Interviewer: This site on aminopeptidase N from Mycobacteriales mixes oily patches with acidic and basic side chains on a largely helical surface. How can a nanobody cover the former while accommodating the charges?

The target: MQRDPTAAGKRHAAQARAARPQFVVKDEAFTTVVEDDTLANATGRAMIAGIAAPGQGELLKPFARRYFQAIPGVWARRSGEVAQSVVIGLYPHWDISEQGITAAEEFLSDPEVPPALRRLVLEGQAAVQRSLRARNFDADG

The starting nanobody, numbered sequentially rather than by an antibody scheme: QVQLQESGGGLVQAGGSLRLSCAASGSTSDFDYAGWYRQAPGKQREFVAISWDDSTDYAGSVKGRFTISRDNAKNTVYLQMNSLEPEDTAVYYCNVMKNLKEYWGQGTQVTVSA

Here is the predicted structure of the unmutated complex.
């Protein structure tokens, strides 16, 4: 439990706002998370949870590419704890597709990706690969 | 490298129409997404329209009046702007994503007079 109950309420409100299924809402929330270096980690995690609300994969598809554009800057500018939270939390788990797996491969092909960042992206890609295999197995019956 | 050139801006009376074009040169493959943003004097750049796959979305203030479209053969993105209002006055920027890289045009001025 947070020591300030209104802080928890504000975080829940931030999550609910970011969960609204409108591109402009996702655009603003995503931009804030990746560009606002003053954003508190707990607020950022709440916004990330809202962005990634279930059932919005089609709406979120553009952000599956913006993620890879954004995360090197996040990694360079933010503390290790915050950067890790953003890289893990915003990973495009909603983009369960061969194209999404390929986008991660293209990112990972850059030899300048720091080893720790590389490992987190590989973990996200592996999770999408598992989801894609599970989806294909269910479809085959 | 992708280079974007916007055109089609200008001065128009309220109620009028303009069609903005954004021509891409360099790479010719399809965009991951393409969109339009605008910036009025003294304001932050704001979202207008986006197209990805078979989907589009619009800012609430322009829904029903503006239409984004793409011509992949010409590597061109369009914004058809109808029923223009003075509040639509801004510099309009084309934005595309390709091969994990984001590109922005230099902008085209749209001015809507009362």
């Amino acid at each position: 439990m947070q020591r300030d109950p209104t802080a928890a309420g504000k975080r829940h409100a931030a999550q609910a706002r970011a969960a609204r299924p409108q591109f402009v809402v996702k655009d603003e929330a995503f931009t804030t998370v990746v560009e606002d270096d003053t954003l508190a980690n707990a607020t950022g995690r709440a916004m990330i949870a809202g962005i990634a609300a279930p059932g919005q994969g089609e709406l979120l598809k553009p952000f599956a590419r913006r993620y890879f554009q954004a995360i090197p800057g996040v990694w360079a500018r933010r503390s290790g704890e915050v950067a890790q939270s953003v890289v893990i939390g915003l990973y495009p788990h909603w983009d369960i597709s061969e194209q999404g797996i390929t986008a991660a491969e293209e990112f990972l092909s850059d030899p300048e990706v720091p080893p720790a960042l590389r490992r987190l992206v590989l973990e996200g890609q592996a999770a999408v690969q598992r989801s894609l295999r599970a989806r294909n197995f269910d479809a085959d019956g | 490298q992708v280079q974007l050139q916007e055109s089609g801006g200008g001065l128009v009376q309220a109620g009028g129409s303009l069609r903005l074009s954004c021509a891409a040169s360099g790479s010719t493959s399809d965009f991951d997404y393409a969109g339009w943003y605008r910036q009025a004097p003294g304001k932050q750049r704001e979202f207008v329209a986006i197209s990805w796959d078979d989907s589009t979305d619009y800012a609430g203030s322009v829904k029903g009046r503006f239409t984004i479209s793409r011509d992949n053969a010409k590597n061109t993105v369009y914004l058809q702007m109808n029923s223009l209002e003075p509040e639509d006055t801004a510099v309009y920027y084309c934005n595309v994503m390709k091969n994990l890289k984001e590109y922005w045009g230099q902008g085209t001025q749209v001015t809507v007079s009362a």

Designer: We can compare mutations for clues. Every structure and outcome here is predicted; none is measured.

Interviewer: The first round is Asn99Ser, in CDR3. Asn99 only grazes the target's Glu106.

Designer: This is predicted to be beneficial, and it is carried forward. Serine grazes Glu106 too, so the contacts don't explain the gain.

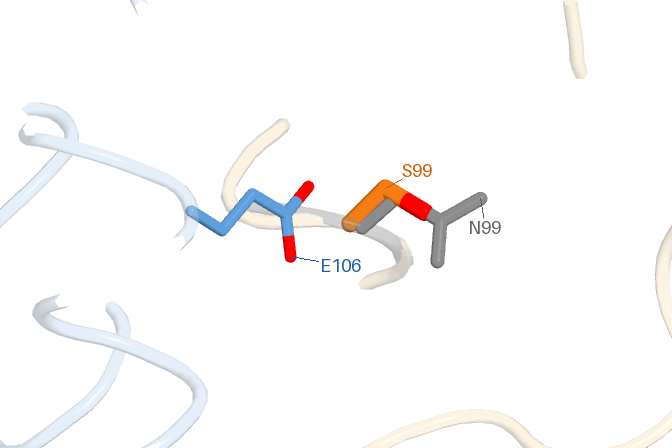
Asn99Ser beside Glu106, with the old side chain gray, the new one orange and the target blue. The close-ups each come from a single predicted structure, whose polar contacts are dashed; only those that persist from model to model count as bonds in the text.

Interviewer: What about Leu100Phe? Leu100 rests against the target's Arg65, Phe68, Ala103, Glu106 and Phe107.

Designer: The variant is expected to be a much weaker binder, so leucine stays. No reliable pose emerges. This partly oily niche may fit a branched side chain better than a larger, rigid ring.

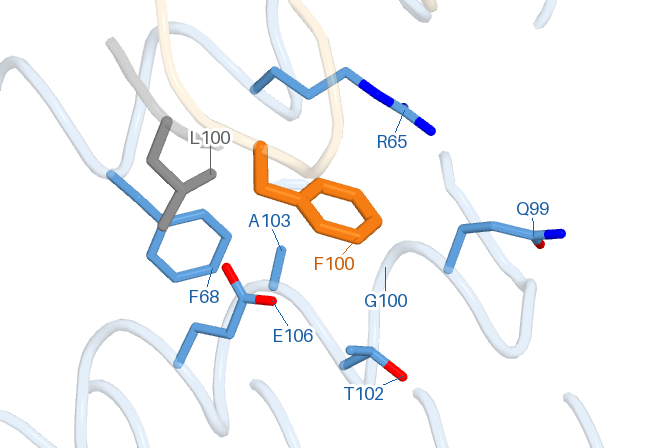
Leu100Phe, with target residues including Arg65, Phe68, Ala103 and Glu106.

Interviewer: And Phe31Ala, in CDR1, where the ring has no consistent target contact?

Designer: It is expected to give a stronger binder and joins the best design so far. Alanine makes no lasting contact either, so any benefit is presumably indirect.

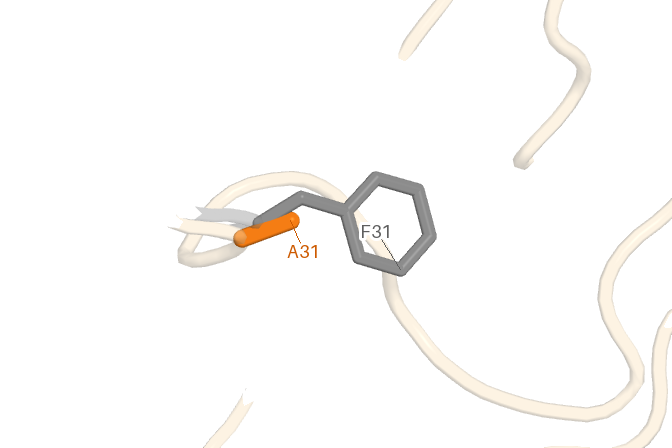
Phe31Ala, with no target residue near enough to draw.

Interviewer: Tyr33Phe removes a hydroxyl. Tyr33 lies against the target's Pro62 and Arg66, hydrogen-bonding to the arginine.

Designer: That is predicted to be strongly deleterious, and tyrosine stays. The complex cannot be placed with confidence. Since the ring remains, the missing hydrogen bond is the likely cause.

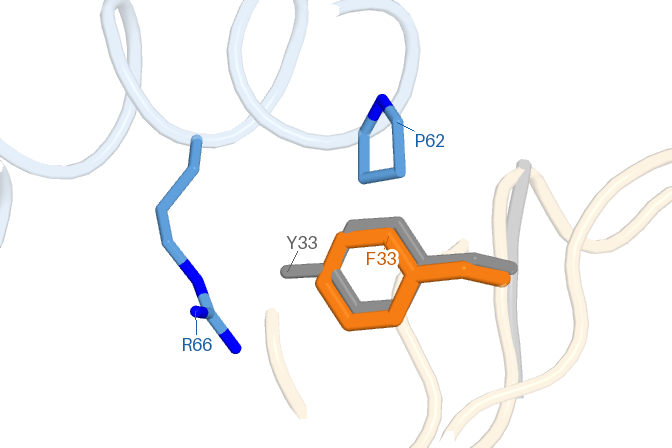
Tyr33Phe beside the target's Pro62 and Arg66.

Interviewer: Asp32Glu lengthens a side chain that touches the target's Arg65 and forms a salt bridge with it.

Designer: We expect a far weaker binder, so it is dropped. Glutamate still touches Arg65, but without the salt bridge. The binder's Glu102 also loses its salt bridge to target Arg66 and its backbone hydrogen bond to Gln69. The extra length may shift the neighboring interface.

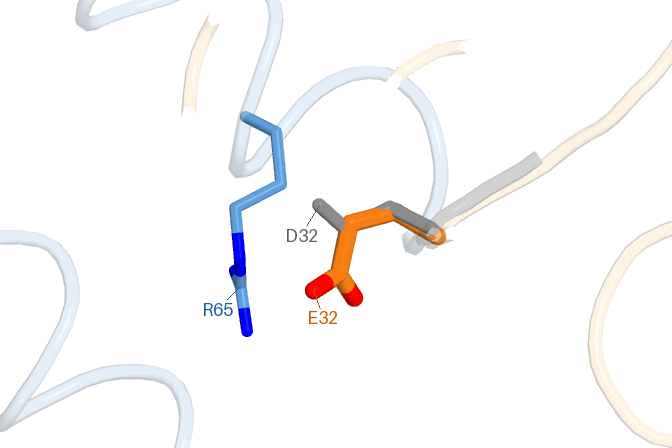
Asp32Glu next to the target's Arg65.

Interviewer: How about Thr28Ile+Asp32Ser+Ser55Arg? Asp32 pairs with target Arg65, while Thr28 and Ser55 have no regular contacts.

Designer: Together they are predicted to be beneficial, and all are kept. Ile28 has no regular contact, Ser32 just brushes Arg65, and Arg55 lies against the target's Glu58. A positive charge near that acid could help, but no mutation can be credited alone. The salt bridge at position 32 appears dispensable in this combination.

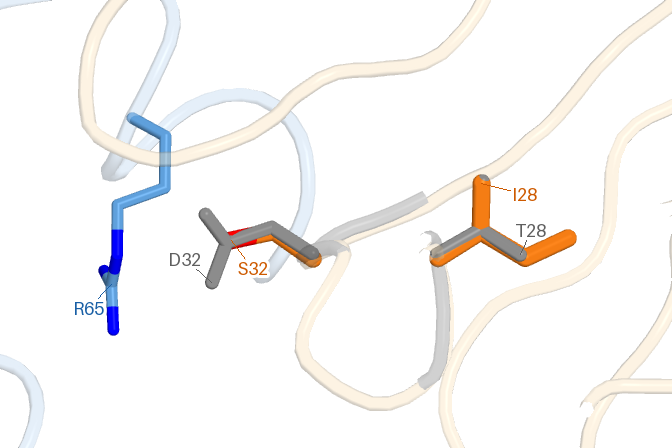
Asp32Ser and Thr28Ile, with the target's Arg65.

Interviewer: Tyr33Leu puts an aliphatic side chain where tyrosine meets target Pro62 and hydrogen-bonds to Arg66.

Designer: A much weaker binder is expected, and we keep tyrosine. There is no dependable pose. Leucine, like phenylalanine, cannot make that hydrogen bond, which suggests oily bulk is not enough here.

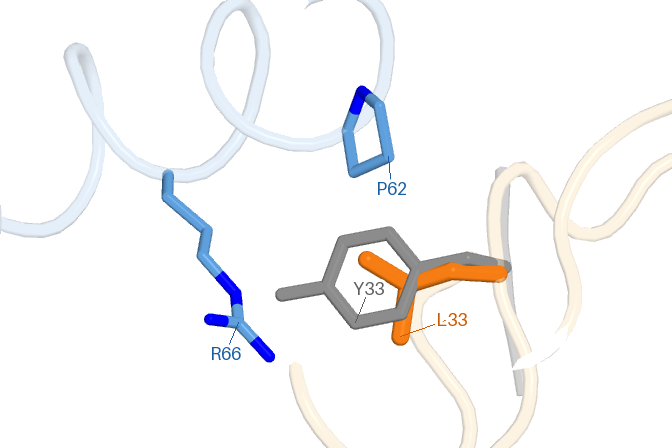
Tyr33Leu with Pro62 and Arg66 of the target.

Interviewer: Now Asn95Tyr+Met97Trp+Glu102His. On the target, Asn95 skims Arg66, Met97 presses against Arg65 and Arg66, and Glu102 bonds to Arg66 and Gln69.

Designer: The set is predicted to be highly deleterious and is discarded. The binder's placement becomes uncertain. Larger rings may crowd the arginines, and histidine gives up the negative charge facing Arg66, but these effects can't be separated.

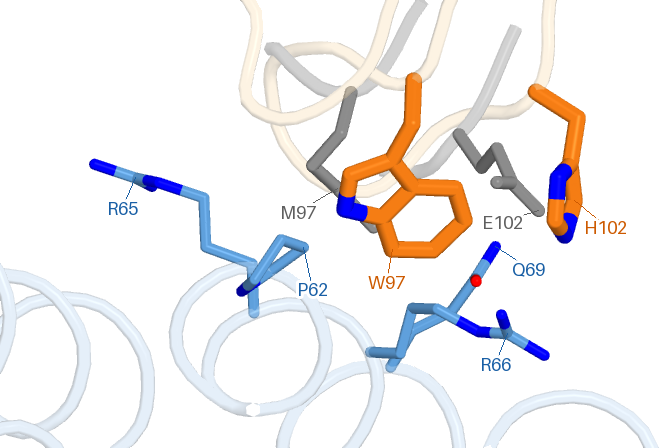
Met97Trp and Glu102His among target residues Pro62, Arg65, Arg66 and Gln69.

Interviewer: What does Ile50Ala do? This CDR2 isoleucine nestles against the target's Phe23 and Pro62.

Designer: It is expected to make a far weaker binder, so isoleucine remains. No convincing complex forms in the model. A methyl group probably leaves a gap against those nonpolar rings.

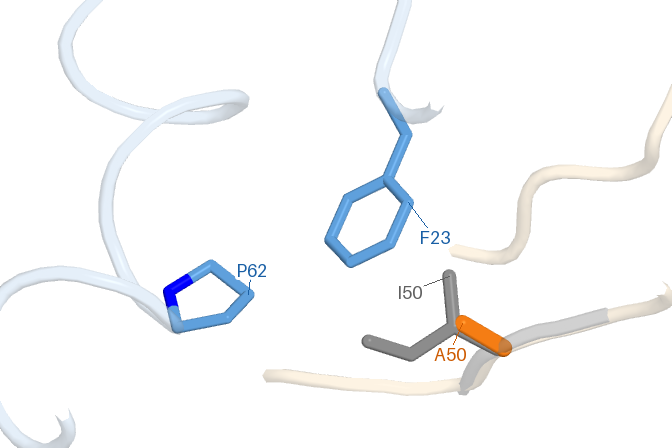
Ile50Ala near target Phe23 and Pro62, with the variant laid onto the earlier design's pose.

Interviewer: And Asp57Ser? Asp57 touches the target's Phe23 and hydrogen-bonds to its backbone.

Designer: The prediction is sharply deleterious, and aspartate is retained. The pose is unresolved. Serine can form hydrogen bonds, but may be too short to reach this one.

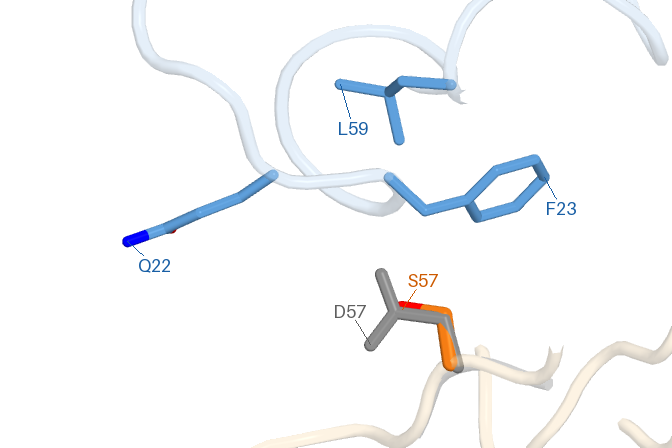
Asp57Ser beside the target's Gln22, Phe23 and Leu59.

Interviewer: Leu100Phe comes up again, now on the updated design. Leucine still sits among target Arg65, Phe68, Ala103, Glu106 and Phe107.

Designer: Again it is expected to be a much weaker binder, and leucine stays. This time the nanobody adopts a different pose, with Phe100 against target Arg17, Ala18, Glu28, Ala29, Thr32 and Met47. That is consistent with the ring fitting the original niche poorly.

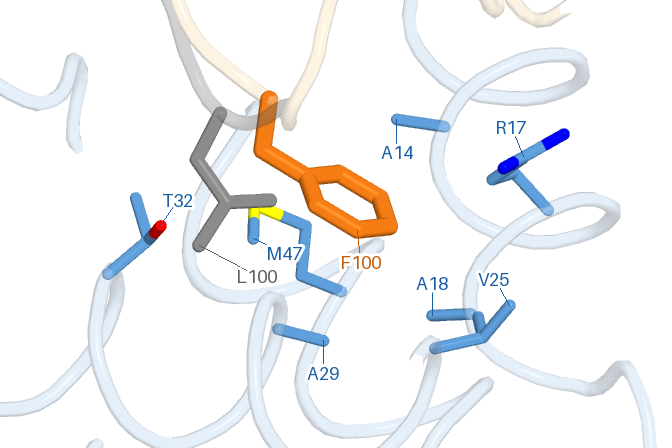
Leu100Phe with the old binder laid onto the new pose, near target residues including Arg17, Ala18, Ala29, Thr32 and Met47.

Interviewer: Met97Ser shortens the side chain lying against the target's Arg65 and Arg66.

Designer: This is predicted to be severely deleterious, so methionine is kept. No trustworthy pose is found. Arginine has a hydrocarbon stem beneath its charged tip, and flexible methionine may cover those stems in a way that neither small serine nor bulky tryptophan can.

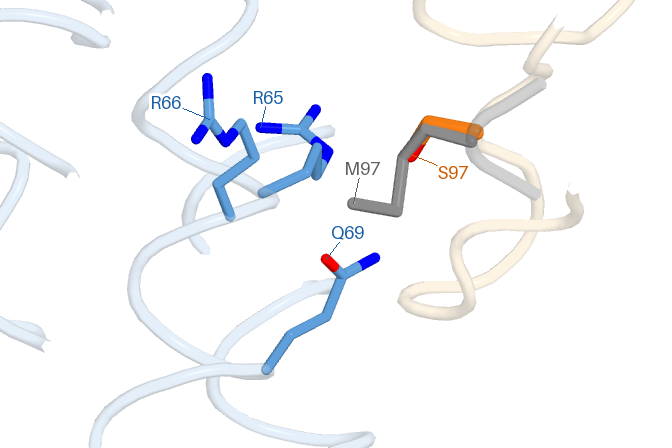
Met97Ser with target residues Arg65, Arg66 and Gln69.

Interviewer: What of Ser32Glu+Ser99Gln+Lys101Ser? The old residues lightly touch the target's Arg65, Glu106 and Gln69, respectively.

Designer: The expectation is a far weaker binder, and none is adopted. The model settles on no clear arrangement. Glutamate at 32 is a suspect, given its earlier result alone, though the other mutations may contribute.

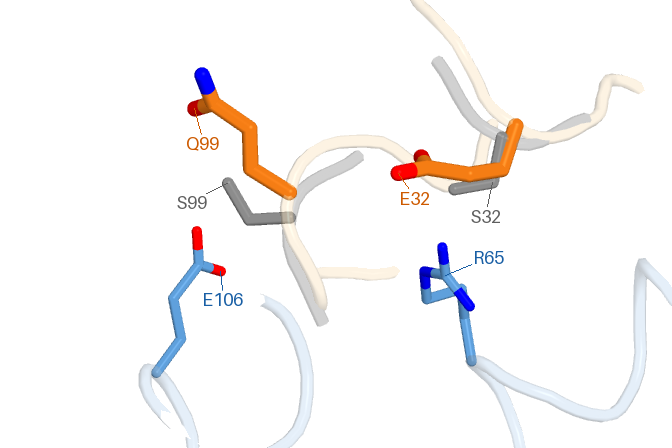
Ser32Glu and Ser99Gln, with the target's Arg65 and Glu106.

Interviewer: And Ser32Gln alone, replacing the serine that brushes target Arg65?

Designer: It is predicted to be deleterious, though less so than the glutamate variants, and serine stays. Glutamine makes fuller contact with Arg65, so more contact is not automatically helpful. Both longer side chains fare worse here, suggesting limited room.

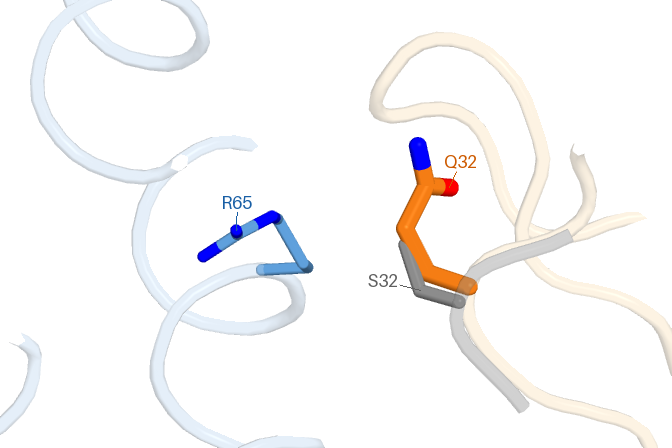
Ser32Gln beside the target's Arg65.

Interviewer: Consider Tyr33Asp+Ile50Met+Arg55Ala. On the target, Tyr33 meets Pro62 and Arg66, Ile50 meets Phe23 and Pro62, and Arg55 meets Glu58.

Designer: This combination is expected to be a much weaker binder and is set aside. Its docking is uncertain. Losing tyrosine could be enough, judging by the other replacements at 33, but this round isolates nothing.

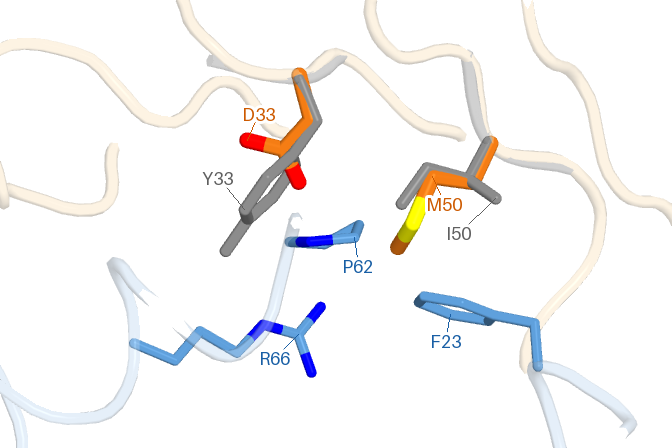
Ile50Met and Tyr33Asp near target Phe23, Pro62 and Arg66, with the variant laid onto the earlier design's pose.

Interviewer: Which design comes out best overall?

Designer: The one carrying Thr28Ile+Phe31Ala+Asp32Ser+Ser55Arg+Asn99Ser. It is expected to be a much stronger binder than the start, and its interface is modelled with confidence.

Its sequence: QVQLQESGGGLVQAGGSLRLSCAASGSISDASYAGWYRQAPGKQREFVAISWDDRTDYAGSVKGRFTISRDNAKNTVYLQMNSLEPEDTAVYYCNVMKSLKEYWGQGTQVTVSA

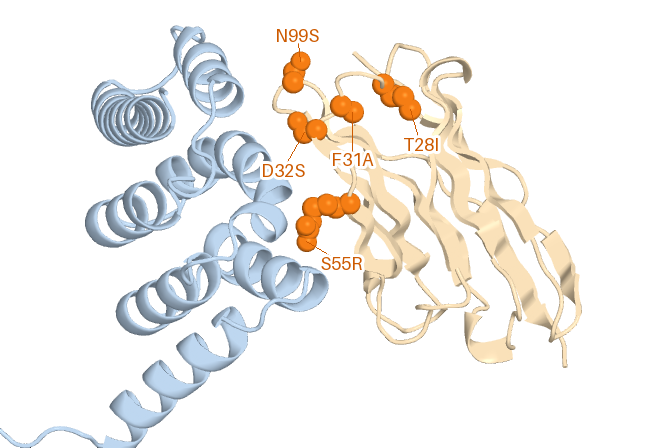
The whole final complex, with the target pale blue, the binder pale orange and side chains that differ from the start as orange spheres.

Interviewer: So what does this target want from a binder?

Designer: The predictions favor well-fitted nonpolar side chains: binder Ile50 against target Phe23 and Pro62, Met97 along Arg65 and Arg66, and Leu100 by Phe68, Ala103 and Phe107. They also favor precise polar partners: Tyr33 for target Arg66, and Asp57 for the backbone of Phe23. Binder Glu102 pairs with Arg66 too, though it is never changed alone.

Other modelled contacts go untested. Binder Tyr37 hydrogen-bonds to target Asp27 and Arg66, Phe47 covers Phe23 and Val24, Trp52 spans Glu58, Leu59, Lys61 and Pro62, and Asp53 forms a salt bridge with Lys61.

At the margins, the predictions favor small residues at 31, 32 and 99, and accommodate arginine at 55 near target Glu58. They argue against removing the hydroxyl at 33, shrinking 50, 57 or 97, placing phenylalanine at 100, or lengthening 32 to glutamate or glutamine.